This binder is a small designed protein of 69 residues. Its target is the late endosomal/lysosomal adaptor and MAPK and MTOR activator 5 from *Caenorhabditis*, or possibly one domain of it. The mammalian counterpart belongs to the Ragulator complex, which helps anchor mTORC1 signalling at the lysosome. The structures here are modelled, and the effects on binding, however plausible they sound, are only predictions.

Target sequence: MEAKLNQNIQKMMTHVGANGVCVADINGLPMISKGNLDSRIAASSTLMMSDARNFSNSTKNENPIITLHSTNGSKLTIVNKLGETVTLHSK
Starting design: SKESEKLKRKIIRNFLDMIDEYEKNNYMIEAFGLEDGNSKITLIVEYSSGVVLRPIITLDDFKEVKEEN

Backbone model:
């Protein structure tokens, strides 16, 4: 299970060109981190996703995409995949 | 709208908390160019029906939001 998850995460990082990833479970606990992101961001990323979902009653079942993009080209992307919060850093 | 601004402030606060946990010498601060305080960060929240938020925010704006807390 863990080895297959690591392989899938590495494939995703290579495919999208990510420099770091953190995956959090539904409760905001870290499951895996790689690259320049570590497990300490899991809770914050999960809260951001929860806040985006709770924006209104019509959005509570949505899986929004949250992007924080710096003028220096760095980007933090937060998505939900199968109930897990995935955070990616890319440039 | 007031609801959109409320969401923006919540997400920005959580992003600032993430940066604070990483300390100033952390790669995240350097990667986002925040050490000089001149970087601007665009927050985009995209739902299946469309884009909800797209503000341009500086680090100084983030610090003022946190101080108002």
């Amino acid at each position: 299970m863990e080895a297959k998850l690591n392989q899938n995460i590495q494939k995703m990082m290579t495919h999208v060109g990510a420099n770091g990833v953190c995956v959090a479970d539904i409760n905001g606990l870290p499951m895996i981190s790689k690259g320049n992101l570590d497990s300490r961001i899991a809770a914050s990323s999960t809260l951001m996703m929860s806040d985006a979902r709770n924006f209104s009653n019509s959005t509570k079942n949505e899986n929004p995409i949250i992007t924080l993009h710096s003028t220096n080209g760095s980007k933090l992307t937060i998505v939900n995949k199968l109930g897990e919060t995935v955070t990616l850093h890319s440039k | 709208s007031k609801e959109s601004e409320k969401l923006k402030r919540k997400i920005i606060r959580n992003f600032l908390d993430m940066i604070d946990e990483y300390e100033k010498n952390n790669y995240m601060i350097e990667a986002f160019g925040l050490e000089d305080g001149n970087s601007k960060i665009t927050l985009i929240v995209e739902y299946s029906s469309g884009v909800v938020l797209r503000p341009i925010i500086t680090l100084d704006d983030f610090k003022e939001v946190k101080e108002e807390n």

The binder's first helix lies against the target's helices. Its Leu7, Ile11, Asn14 and Met18 meet a surface that includes target Ile41, Met48, Asp51 and Phe55, and its Phe15 also reaches target Leu68 and Leu76. In the loop that follows, binder Tyr22 and Tyr27 sit by target residues 36 to 41. Binder Phe32, on the second helix, packs among target Ser70, Ser74, Lys75, Leu76 and His89. The binder's first strand, residues 41 to 47, pairs backbone to backbone with target residues 65 to 69. At its end, binder Tyr47 covers target Ala52, Phe55, Thr59, Glu62 and Pro64.

Each step below tries substitutions on the best design so far.

## Step 1: positions 15, 41 and 45

Q: The substitutions are F15R + I41F + V45F. Phe15 packs on target Met48, Leu68 and Leu76, Ile41 on Leu68 and Ser70, and Val45 on Ile66. Do they disrupt the binder's association with the target?

A: Yes, association is predicted to be badly disrupted, and the starting design stays the best so far. The model gives no pose reliable enough to read new contacts from. One plausible reason is that F15R puts a positive charge against a largely greasy patch, though the three changes can't be separated.

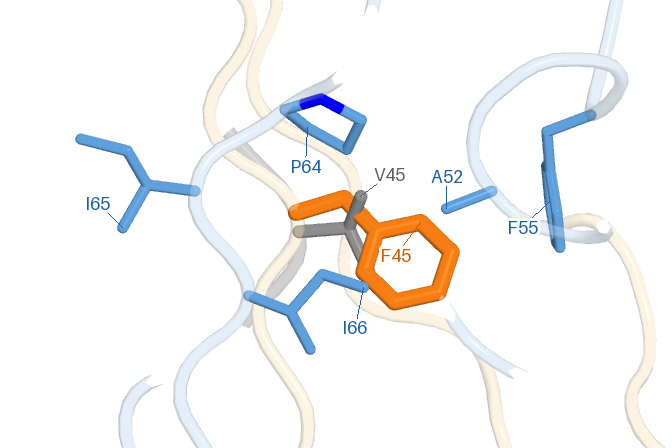
V45F beside target Ala52, Phe55, Pro64, Ile65 and Ile66, with the old side chain gray, the new one orange and the target's residues blue. Only one of the repeated predictions is pictured each time, with dashes for its possible hydrogen bonds; the text follows the consensus of the predictions, so the two can differ.

## Step 2: positions 11, 39 and 47

Q: Next come I11Y + S39F + Y47Q. Ile11 packs on target Met48, and Ser39 only just reaches Ser70 and Thr71. Tyr47's side chain hydrogen-bonds to the backbone of Ala52 and packs on Ala52, Phe55, Thr59, Glu62 and Pro64. Does this variant retain less affinity for the target than the best design so far?

A: Yes, it is predicted to retain far less, so the starting design still stands. Again the modelled pose is too uncertain to interpret. Y47Q swaps a broad aromatic ring for a smaller polar chain, which may be part of the cost.

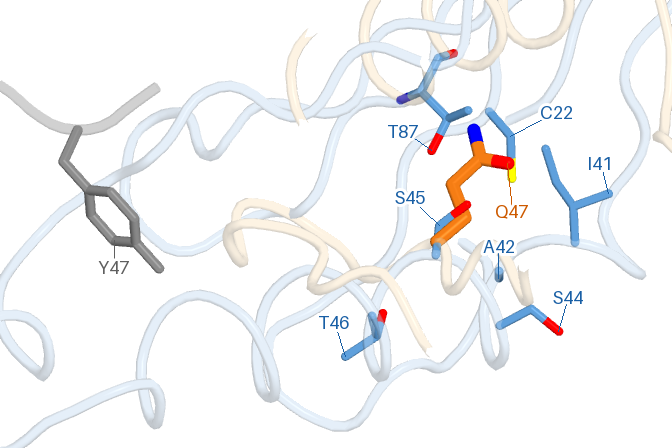
Y47Q, with the variant laid onto the earlier design's pose, near target Ile41, Ser44, Ser45 and Thr87.

## Step 3: positions 21 and 22

Q: Now E21A + Y22Q, at the end of the first helix and the start of the loop. Glu21 only grazes target Arg40. Tyr22's side chain hydrogen-bonds to the backbone of Asp38, and it packs on Asp38, Arg40 and Ile41. Is this pair something I'd regret ordering, binding-wise?

A: No, binding is predicted to improve greatly, and both substitutions are carried forward. Gln22's side chain now hydrogen-bonds to the backbone of both target Asn36 and Asp38, while Ala21 packs on Arg40 and makes a backbone hydrogen bond to it. The extra polar contacts may explain the gain, but the two changes arrive together.

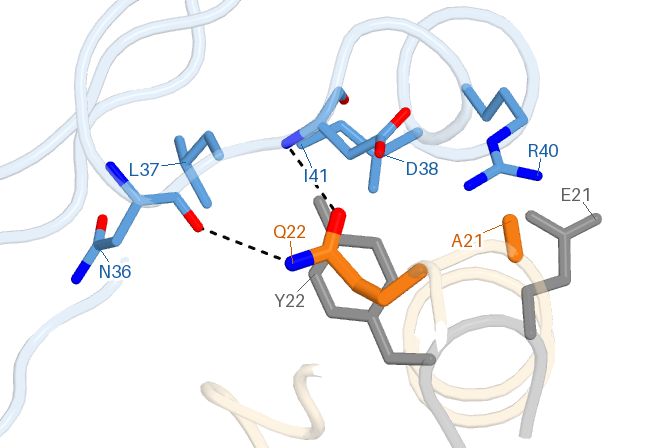
Y22Q and E21A beside target Asn36, Leu37, Asp38, Arg40 and Ile41.

## Step 4: positions 43 and 45

Q: L43V + V45H both fall on the pairing strand, where Leu43 packs on target Leu68 and Val45 on target Ile66. Can they be regarded as beneficial for engagement of the target?

A: No, they are predicted to be strongly detrimental, and neither is kept. No dependable pose emerges, so the new contacts are unknown. Both changes plausibly weaken greasy packing, one by trimming a side chain and the other by adding polarity.

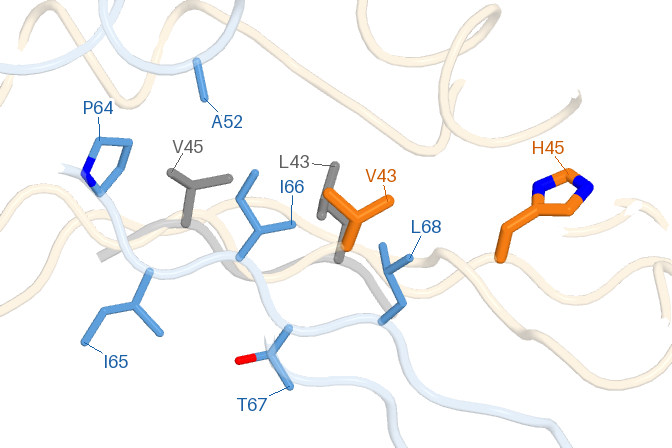
L43V and V45H beside target Pro64, Ile65, Ile66, Thr67 and Leu68.

## Step 5: positions 14 and 31

Q: Here we try N14H + A31L. Asn14 packs on target Leu47 and Met48 and hydrogen-bonds to Asp51. Ala31 makes backbone hydrogen bonds to Asn72 and Ser74. I'd be much obliged if you could tell me whether the pair improves the affinity of this binder for the target.

A: No, affinity is predicted to hold about steady, and the best design so far is unchanged. His14 keeps all of Asn14's contacts, perhaps because it too is polar and can hydrogen-bond. Leu31 keeps the backbone bonds and adds packing on target His89, while binder Tyr27 loses its own contact there.

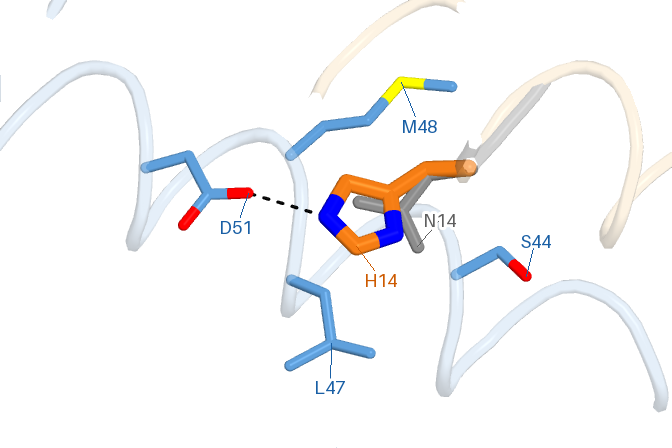
N14H beside target Ser44, Leu47, Met48 and Asp51.

## Step 6: positions 4, 23 and 42

Q: The substitutions are S4E + E23K + T42L. Ser4 sits at the edge of target Phe55, Glu23 just reaches Arg40, and Thr42 pairs backbone to backbone with His69. Do they disrupt the binder's association with the target?

A: No, association is predicted to be promoted, and all three are carried forward. Yet the contacts at these positions hardly explain it: Glu4 still only skims Phe55, Lys23 has no lasting contact, and Leu42 keeps the same backbone pairing. Elsewhere, binder Met18 gains a backbone hydrogen bond to target Ser44.

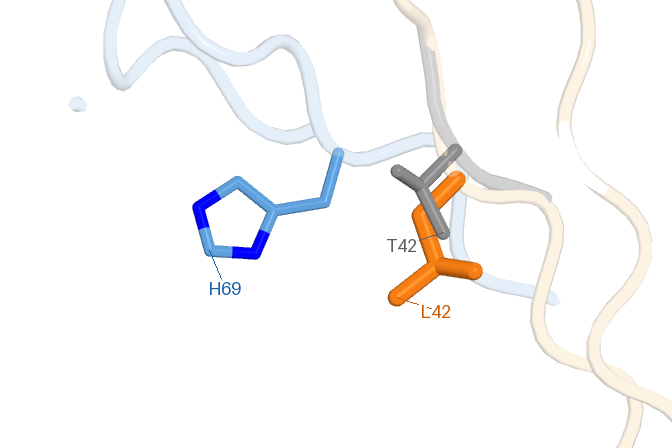
T42L beside target His69.

## Step 7: positions 27, 31 and 40

Q: A31L returns in new company, as Y27S + A31L + K40R. Tyr27 hydrogen-bonds to target Asn36 and packs on Asn36 and His89. Ala31 makes a backbone hydrogen bond to Ser74, and Lys40 makes backbone hydrogen bonds to Thr71. Does this variant retain less affinity for the target than the best design so far?

A: No, it is predicted to hold more, and all three are carried forward. Ser27 touches nothing steadily, but Leu31 now packs on both Asn36 and His89. Arg40 keeps Lys40's contacts. Perhaps the larger, greasy Leu31 makes up for the lost tyrosine, though the step doesn't isolate it.

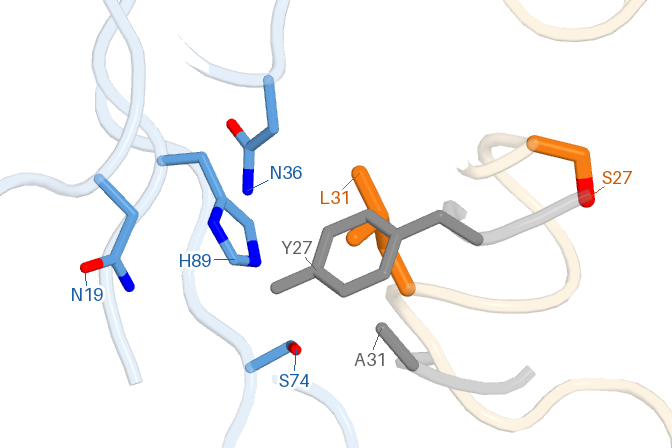
A31L and Y27S beside target Asn19, Asn36, Ser74 and His89.

## Step 8: positions 42 and 47

Q: Consider L42M + Y47D. Leu42 pairs through its backbone with target His69, and Tyr47 still holds its bond to the Ala52 backbone and its packing from Ala52 to Pro64. Is this something I'd regret ordering, binding-wise?

A: Probably; binding is predicted to get worse, and neither change is kept. Met42 preserves the backbone pairing. Asp47 hydrogen-bonds to target Ser56 but loses most of the packing and sits close to Glu62, where two negative charges would be expected to repel.

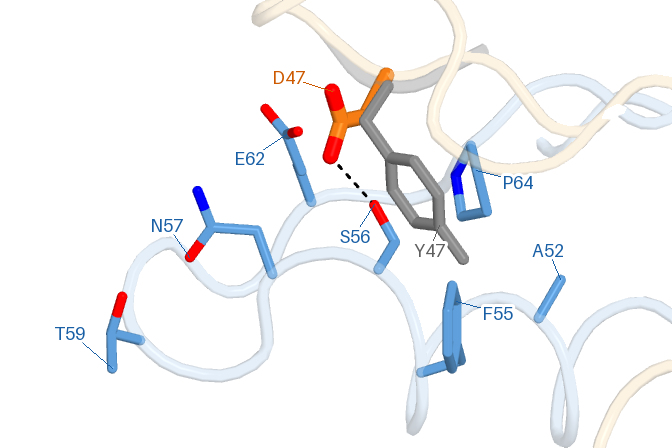
Y47D beside target Ala52, Phe55, Ser56, Thr59, Glu62 and Pro64.

## Step 9: positions 7, 22 and 45

Q: L7I + Q22R + V45G touches three regions. Leu7 packs on target Asp51, Ala52 and Phe55, Gln22 binds the backbone of Asn36 and Asp38, and Val45 packs on Pro64. Can the set be regarded as beneficial for engagement of the target?

A: No, it is predicted to be strongly detrimental, and the best design so far stands. Ile7 loses Ala52, Arg22 has no steady contact, and Gly45 only grazes the target. Losing Gln22's hydrogen bonds and Val45's side chain may both hurt.

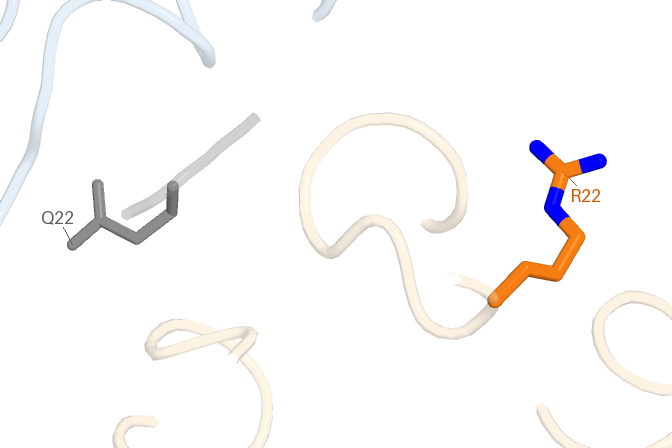
Q22R, with the old binder laid onto the new pose and no target residue close enough to be drawn.

## Step 10: positions 18 and 32

Q: The pair is M18T + F32Q. Met18 packs on target Ile41, Ser44, Ser45, Met48 and Leu76. Phe32 packs on Leu68, Ser70, Ser74, Leu76 and His89, and its backbone hydrogen-bonds to Ser70. I'd be much obliged if you could tell me whether this improves the affinity of the binder for the target.

A: No, affinity is predicted to drop sharply, and neither is kept. Thr18 packs only on Ile41, though it hydrogen-bonds to Ser44, and Gln32 makes no steady contact. Replacing two large greasy side chains with polar ones likely costs much of the packing.

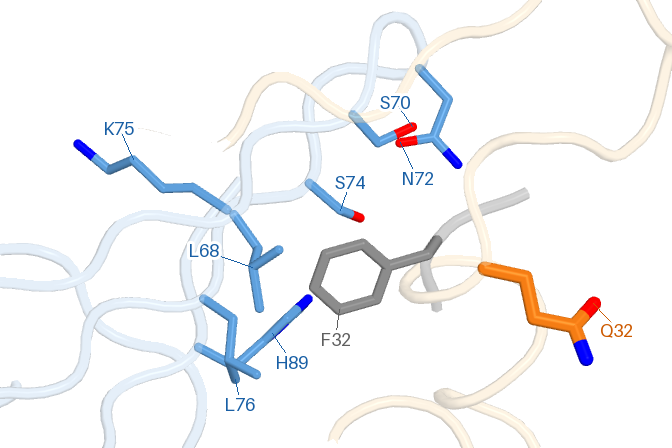
F32Q beside target Leu68, Ser70, Ser74, Leu76 and His89.

## Step 11: positions 32 and 46

Q: F32N + E46M tests position 32 again. Phe32 has the contacts just described, and Glu46 pairs backbone to backbone with target Ile65. Does the pair disrupt the binder's association with the target?

A: Yes, association is predicted to be severely disrupted, and the best design so far is unchanged. The modelled binder shifts, leaving Asn32 with only a glancing approach to target Asn72, while Met46 keeps its backbone pairing. A small polar side chain probably can't replace the phenylalanine's packing.

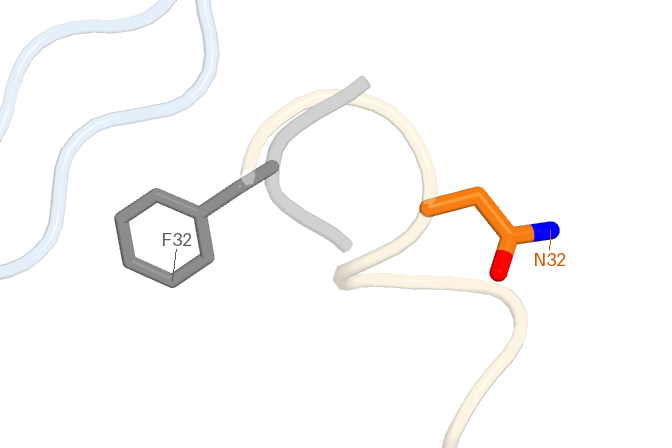
F32N, with the old binder laid onto the new pose and no target residue close enough to be drawn.

## Step 12: positions 7 and 10

Q: On the first helix, L7Y + K10Y replaces Leu7, which packs on target Asp51, Ala52 and Phe55, and Lys10, which packs on Asp51. Does this variant retain less affinity than the best design so far?

A: Yes, it is predicted to retain much less, and neither is kept. Tyr7 trades Ala52 for Asn54, and Tyr10 still packs on Asp51. K10Y removes a positive charge beside an acidic residue, which may contribute, but the contacts don't account for so large a drop.

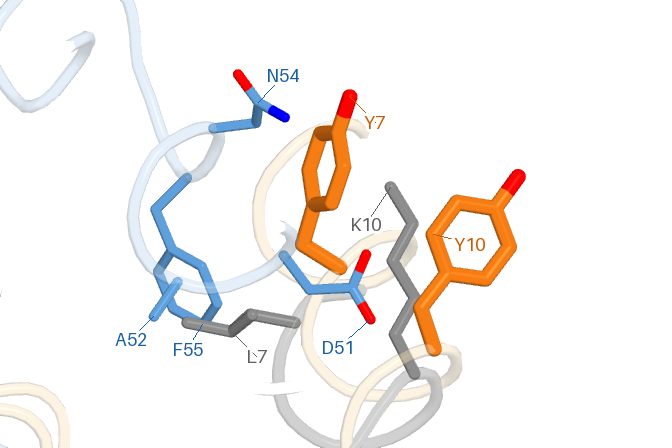
L7Y and K10Y beside target Asp51, Ala52, Asn54 and Phe55.

## Step 13: positions 23 and 47

Q: K23R + Y47F makes two conservative swaps. Lys23 has a backbone hydrogen bond to target Asp38 and packs on Arg40. Tyr47 bonds to the Ala52 backbone and packs on five target residues. Is this something I'd regret ordering, binding-wise?

A: Not really; binding is predicted to be about unchanged, and the best design so far stays as it was. Arg23 only skims Asp38 and Arg40. Phe47 loses the hydrogen bond but keeps all five packing contacts, which suggests that the aromatic ring matters more than the hydroxyl.

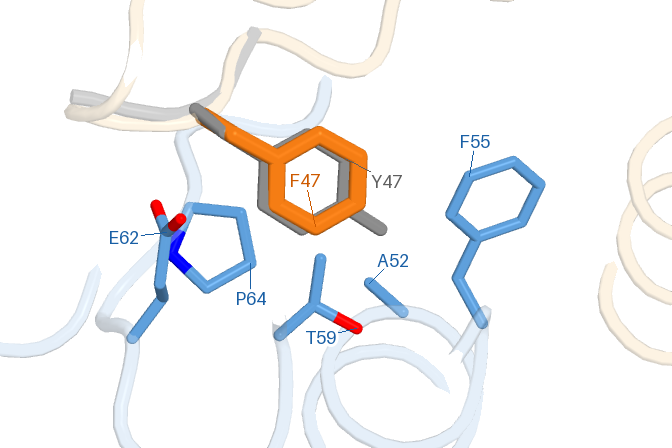
Y47F beside target Ala52, Phe55, Thr59, Glu62 and Pro64.

## Step 14: positions 44, 45 and 47

Q: I44F + V45I + Y47M keeps the strand greasy. Ile44 pairs through its backbone with target Thr67, Val45 packs on Pro64, and Tyr47 has its usual contacts. Can the set be regarded as beneficial for engagement of the target?

A: No, it is predicted to be strongly detrimental, and none is kept. Phe44 keeps its pairing and adds packing on Thr67, while Ile45 moves to Ile66. Met47 loses Ala52 and Thr59, perhaps because a flexible chain covers less than an aromatic ring.

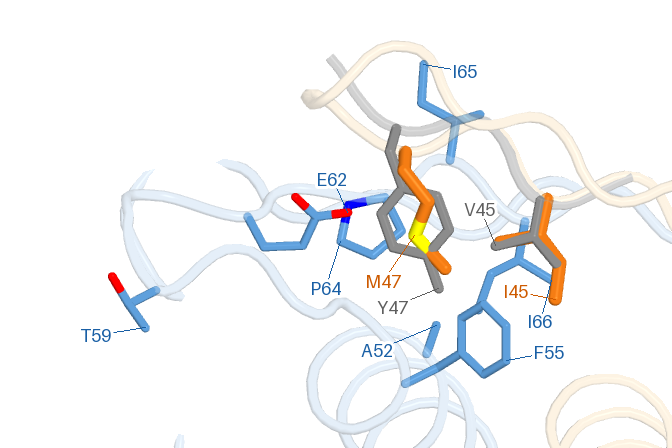
Y47M and V45I beside target Ala52, Phe55, Glu62, Pro64 and Ile66.

## Step 15: positions 21, 22 and 53

Q: A21L + Q22N + L53V revisits the helix end. Ala21 packs on target Arg40 and Ile41, Gln22 bonds to the backbone of Asn36 and Asp38, and Leu53 packs on Phe55. I'd be much obliged if you could tell me whether this improves the affinity of the binder for the target.

A: No, affinity is predicted to drop sharply, and the best design so far remains. Oddly, Asn22 keeps Gln22's hydrogen bonds, Val53 still packs on Phe55, and Leu21 loses only Ile41. The contacts don't explain the size of the fall.

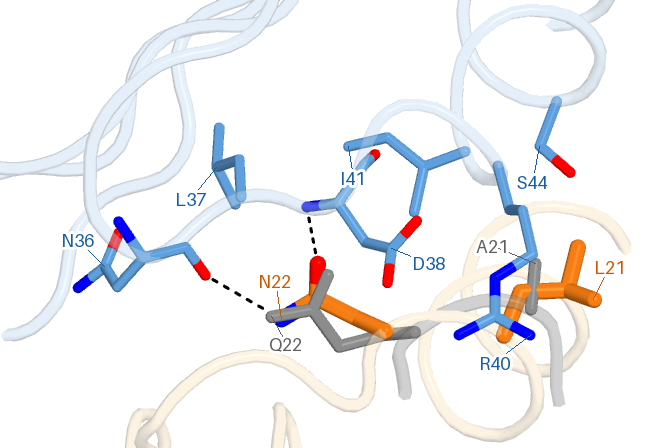
Q22N and A21L beside target Asn36, Leu37, Asp38, Arg40 and Ile41.

## Step 16: positions 45, 46 and 49

Q: V45K + E46Y + S49R alters the strand and the loop after it. Val45 packs on target Pro64, Glu46 pairs with Ile65, and Ser49 hydrogen-bonds to Glu62 through both backbone and side chain. Does this disrupt the binder's association with the target?

A: Yes, association is predicted to be severely disrupted, and nothing is carried forward. Lys45 pairs with Ile65 instead, and Tyr46 bonds to the Ala52 backbone. Arg49 barely reaches Glu62; losing both of Ser49's hydrogen bonds there may outweigh its opposite charge.

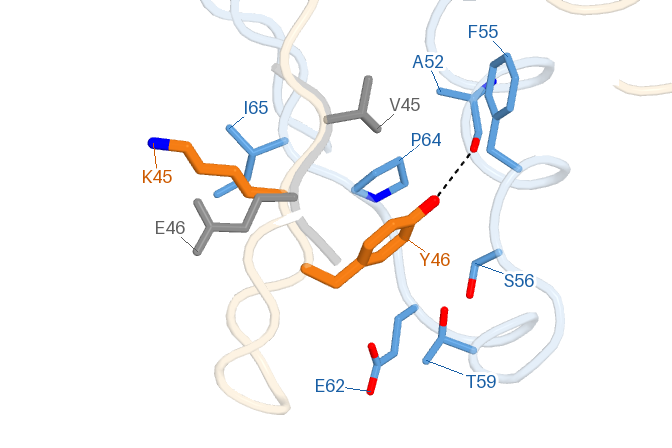
E46Y and V45K beside target Ala52, Ser56, Glu62, Pro64 and Ile65.

## Step 17: positions 41 and 47

Q: I41D + Y47R brings charge to both ends of the strand. Ile41 packs on target Leu68 and Ser70, and Tyr47 on the patch from Ala52 to Pro64. Does this variant retain less affinity than the best design so far?

A: Yes, it is predicted to retain far less, and neither is kept. Asp41 only brushes His69. Arg47 forms a salt bridge with Glu62 but sits near the like charge of Lys60, and its packing is gone. Charge seems a poor substitute for greasy contact here.

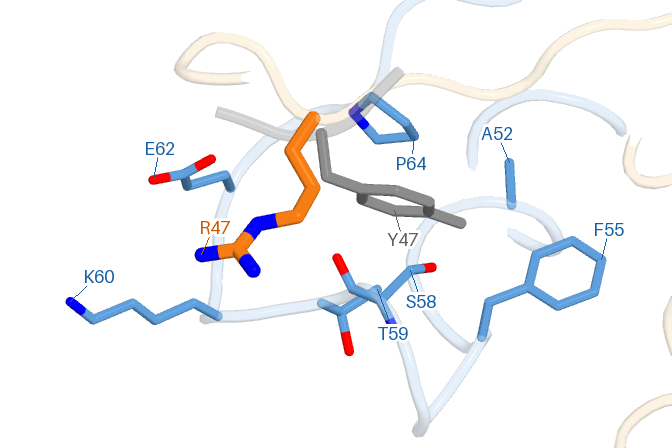
Y47R beside target Ala52, Phe55, Lys60, Glu62 and Pro64.

## Step 18: positions 32, 43 and 48

Q: F32Y + L43Q + S48A keeps a ring at 32. Phe32 packs on target Leu68, Ser70, Ser74, Leu76 and His89, Leu43 packs on Leu68, and Ser48 hydrogen-bonds to Glu62. Is this something I'd regret ordering, binding-wise?

A: Probably; binding is predicted to get much worse, and the best design so far stays. With no trustworthy pose, the new contacts can't be read. L43Q puts a polar group where a greasy one faced Leu68, a likely contributor.

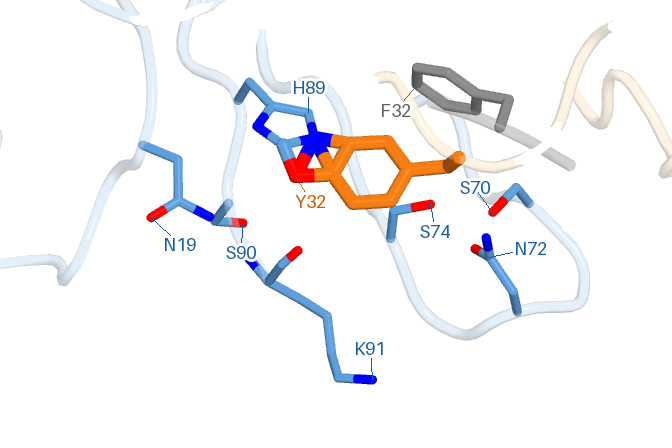
F32Y near target Asn19, Ser70, Asn72, Ser74 and His89.

## Step 19: positions 32, 39 and 53

Q: F32Y comes back with S39T + L53E. Phe32's contacts are as before, Ser39 only just meets target Thr71, and Leu53 packs on Phe55. Can the set be regarded as beneficial for engagement of the target?

A: No, it is predicted to be strongly detrimental, and none is kept. Tyr32 gains side-chain hydrogen bonds to the backbone of Leu68 and Leu76 but loses His89. Thr39 changes little, and Glu53 still packs on Phe55, where its charge may be unwelcome.

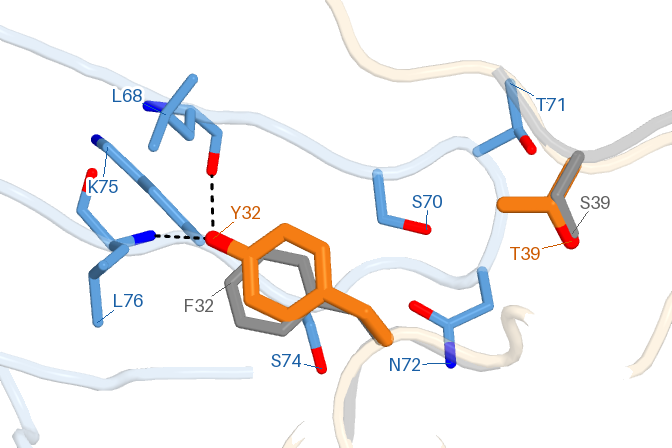
F32Y and S39T beside target Leu68, Ser70, Thr71, Ser74 and Leu76.

## The overall best

The best design is the one reached at step 7. It carries S4E, E21A, Y22Q, E23K, Y27S, A31L, K40R and T42L, and is predicted to bind far better than the start.

Final design: SKEEEKLKRKIIRNFLDMIDAQKKNNSMIELFGLEDGNSRILLIVEYSSGVVLRPIITLDDFKEVKEEN

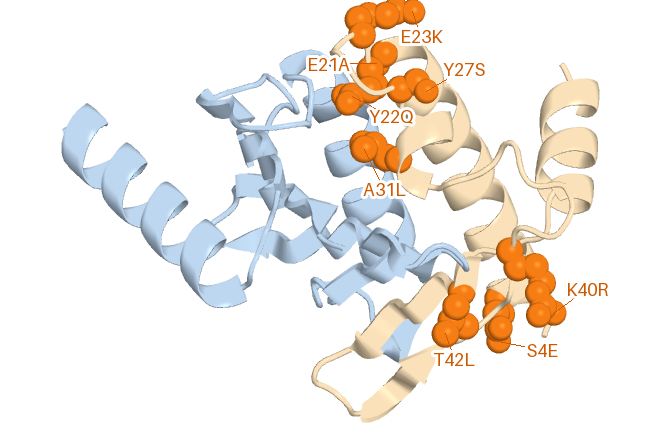
The whole final complex, with the target pale blue, the binder pale orange and the side chains that differ from the start as orange spheres.

## What this target wants from a binder

The predictions favor a large aromatic side chain at binder position 47, over target Ala52, Phe55, Thr59, Glu62 and Pro64. Phenylalanine does about as well as tyrosine, while Gln, Asp, Met and Arg all appear in losing sets. At position 32 they favor phenylalanine, packed between target Leu68, Leu76 and His89. Gln, Asn and even Tyr fare badly there, though always alongside other changes.

Greasy side chains also look best at 7, 15, 18, 41, 43 and 53, and valine at 45. Every replacement tried at these positions belongs to a losing set, including mild ones such as L7I and V45I, so shape may matter as well as greasiness. The strand's backbone pairing with target residues 65 to 69 is worth keeping, but it doesn't rescue a design that loses its packing.

Near target Asn36 and Asp38, the predictions favor glutamine at 22 with alanine at 21. Leucine at 31 is neutral in one set and part of a gain in another. Position 14 seems to tolerate histidine, and serines at 48 and 49 suit target Glu62.

What to avoid is charge or polarity in the greasy patches, and negative charge near Glu62. Because the substitutions came in groups, these are leanings, not proofs, and only an experiment can show whether any of these designs binds.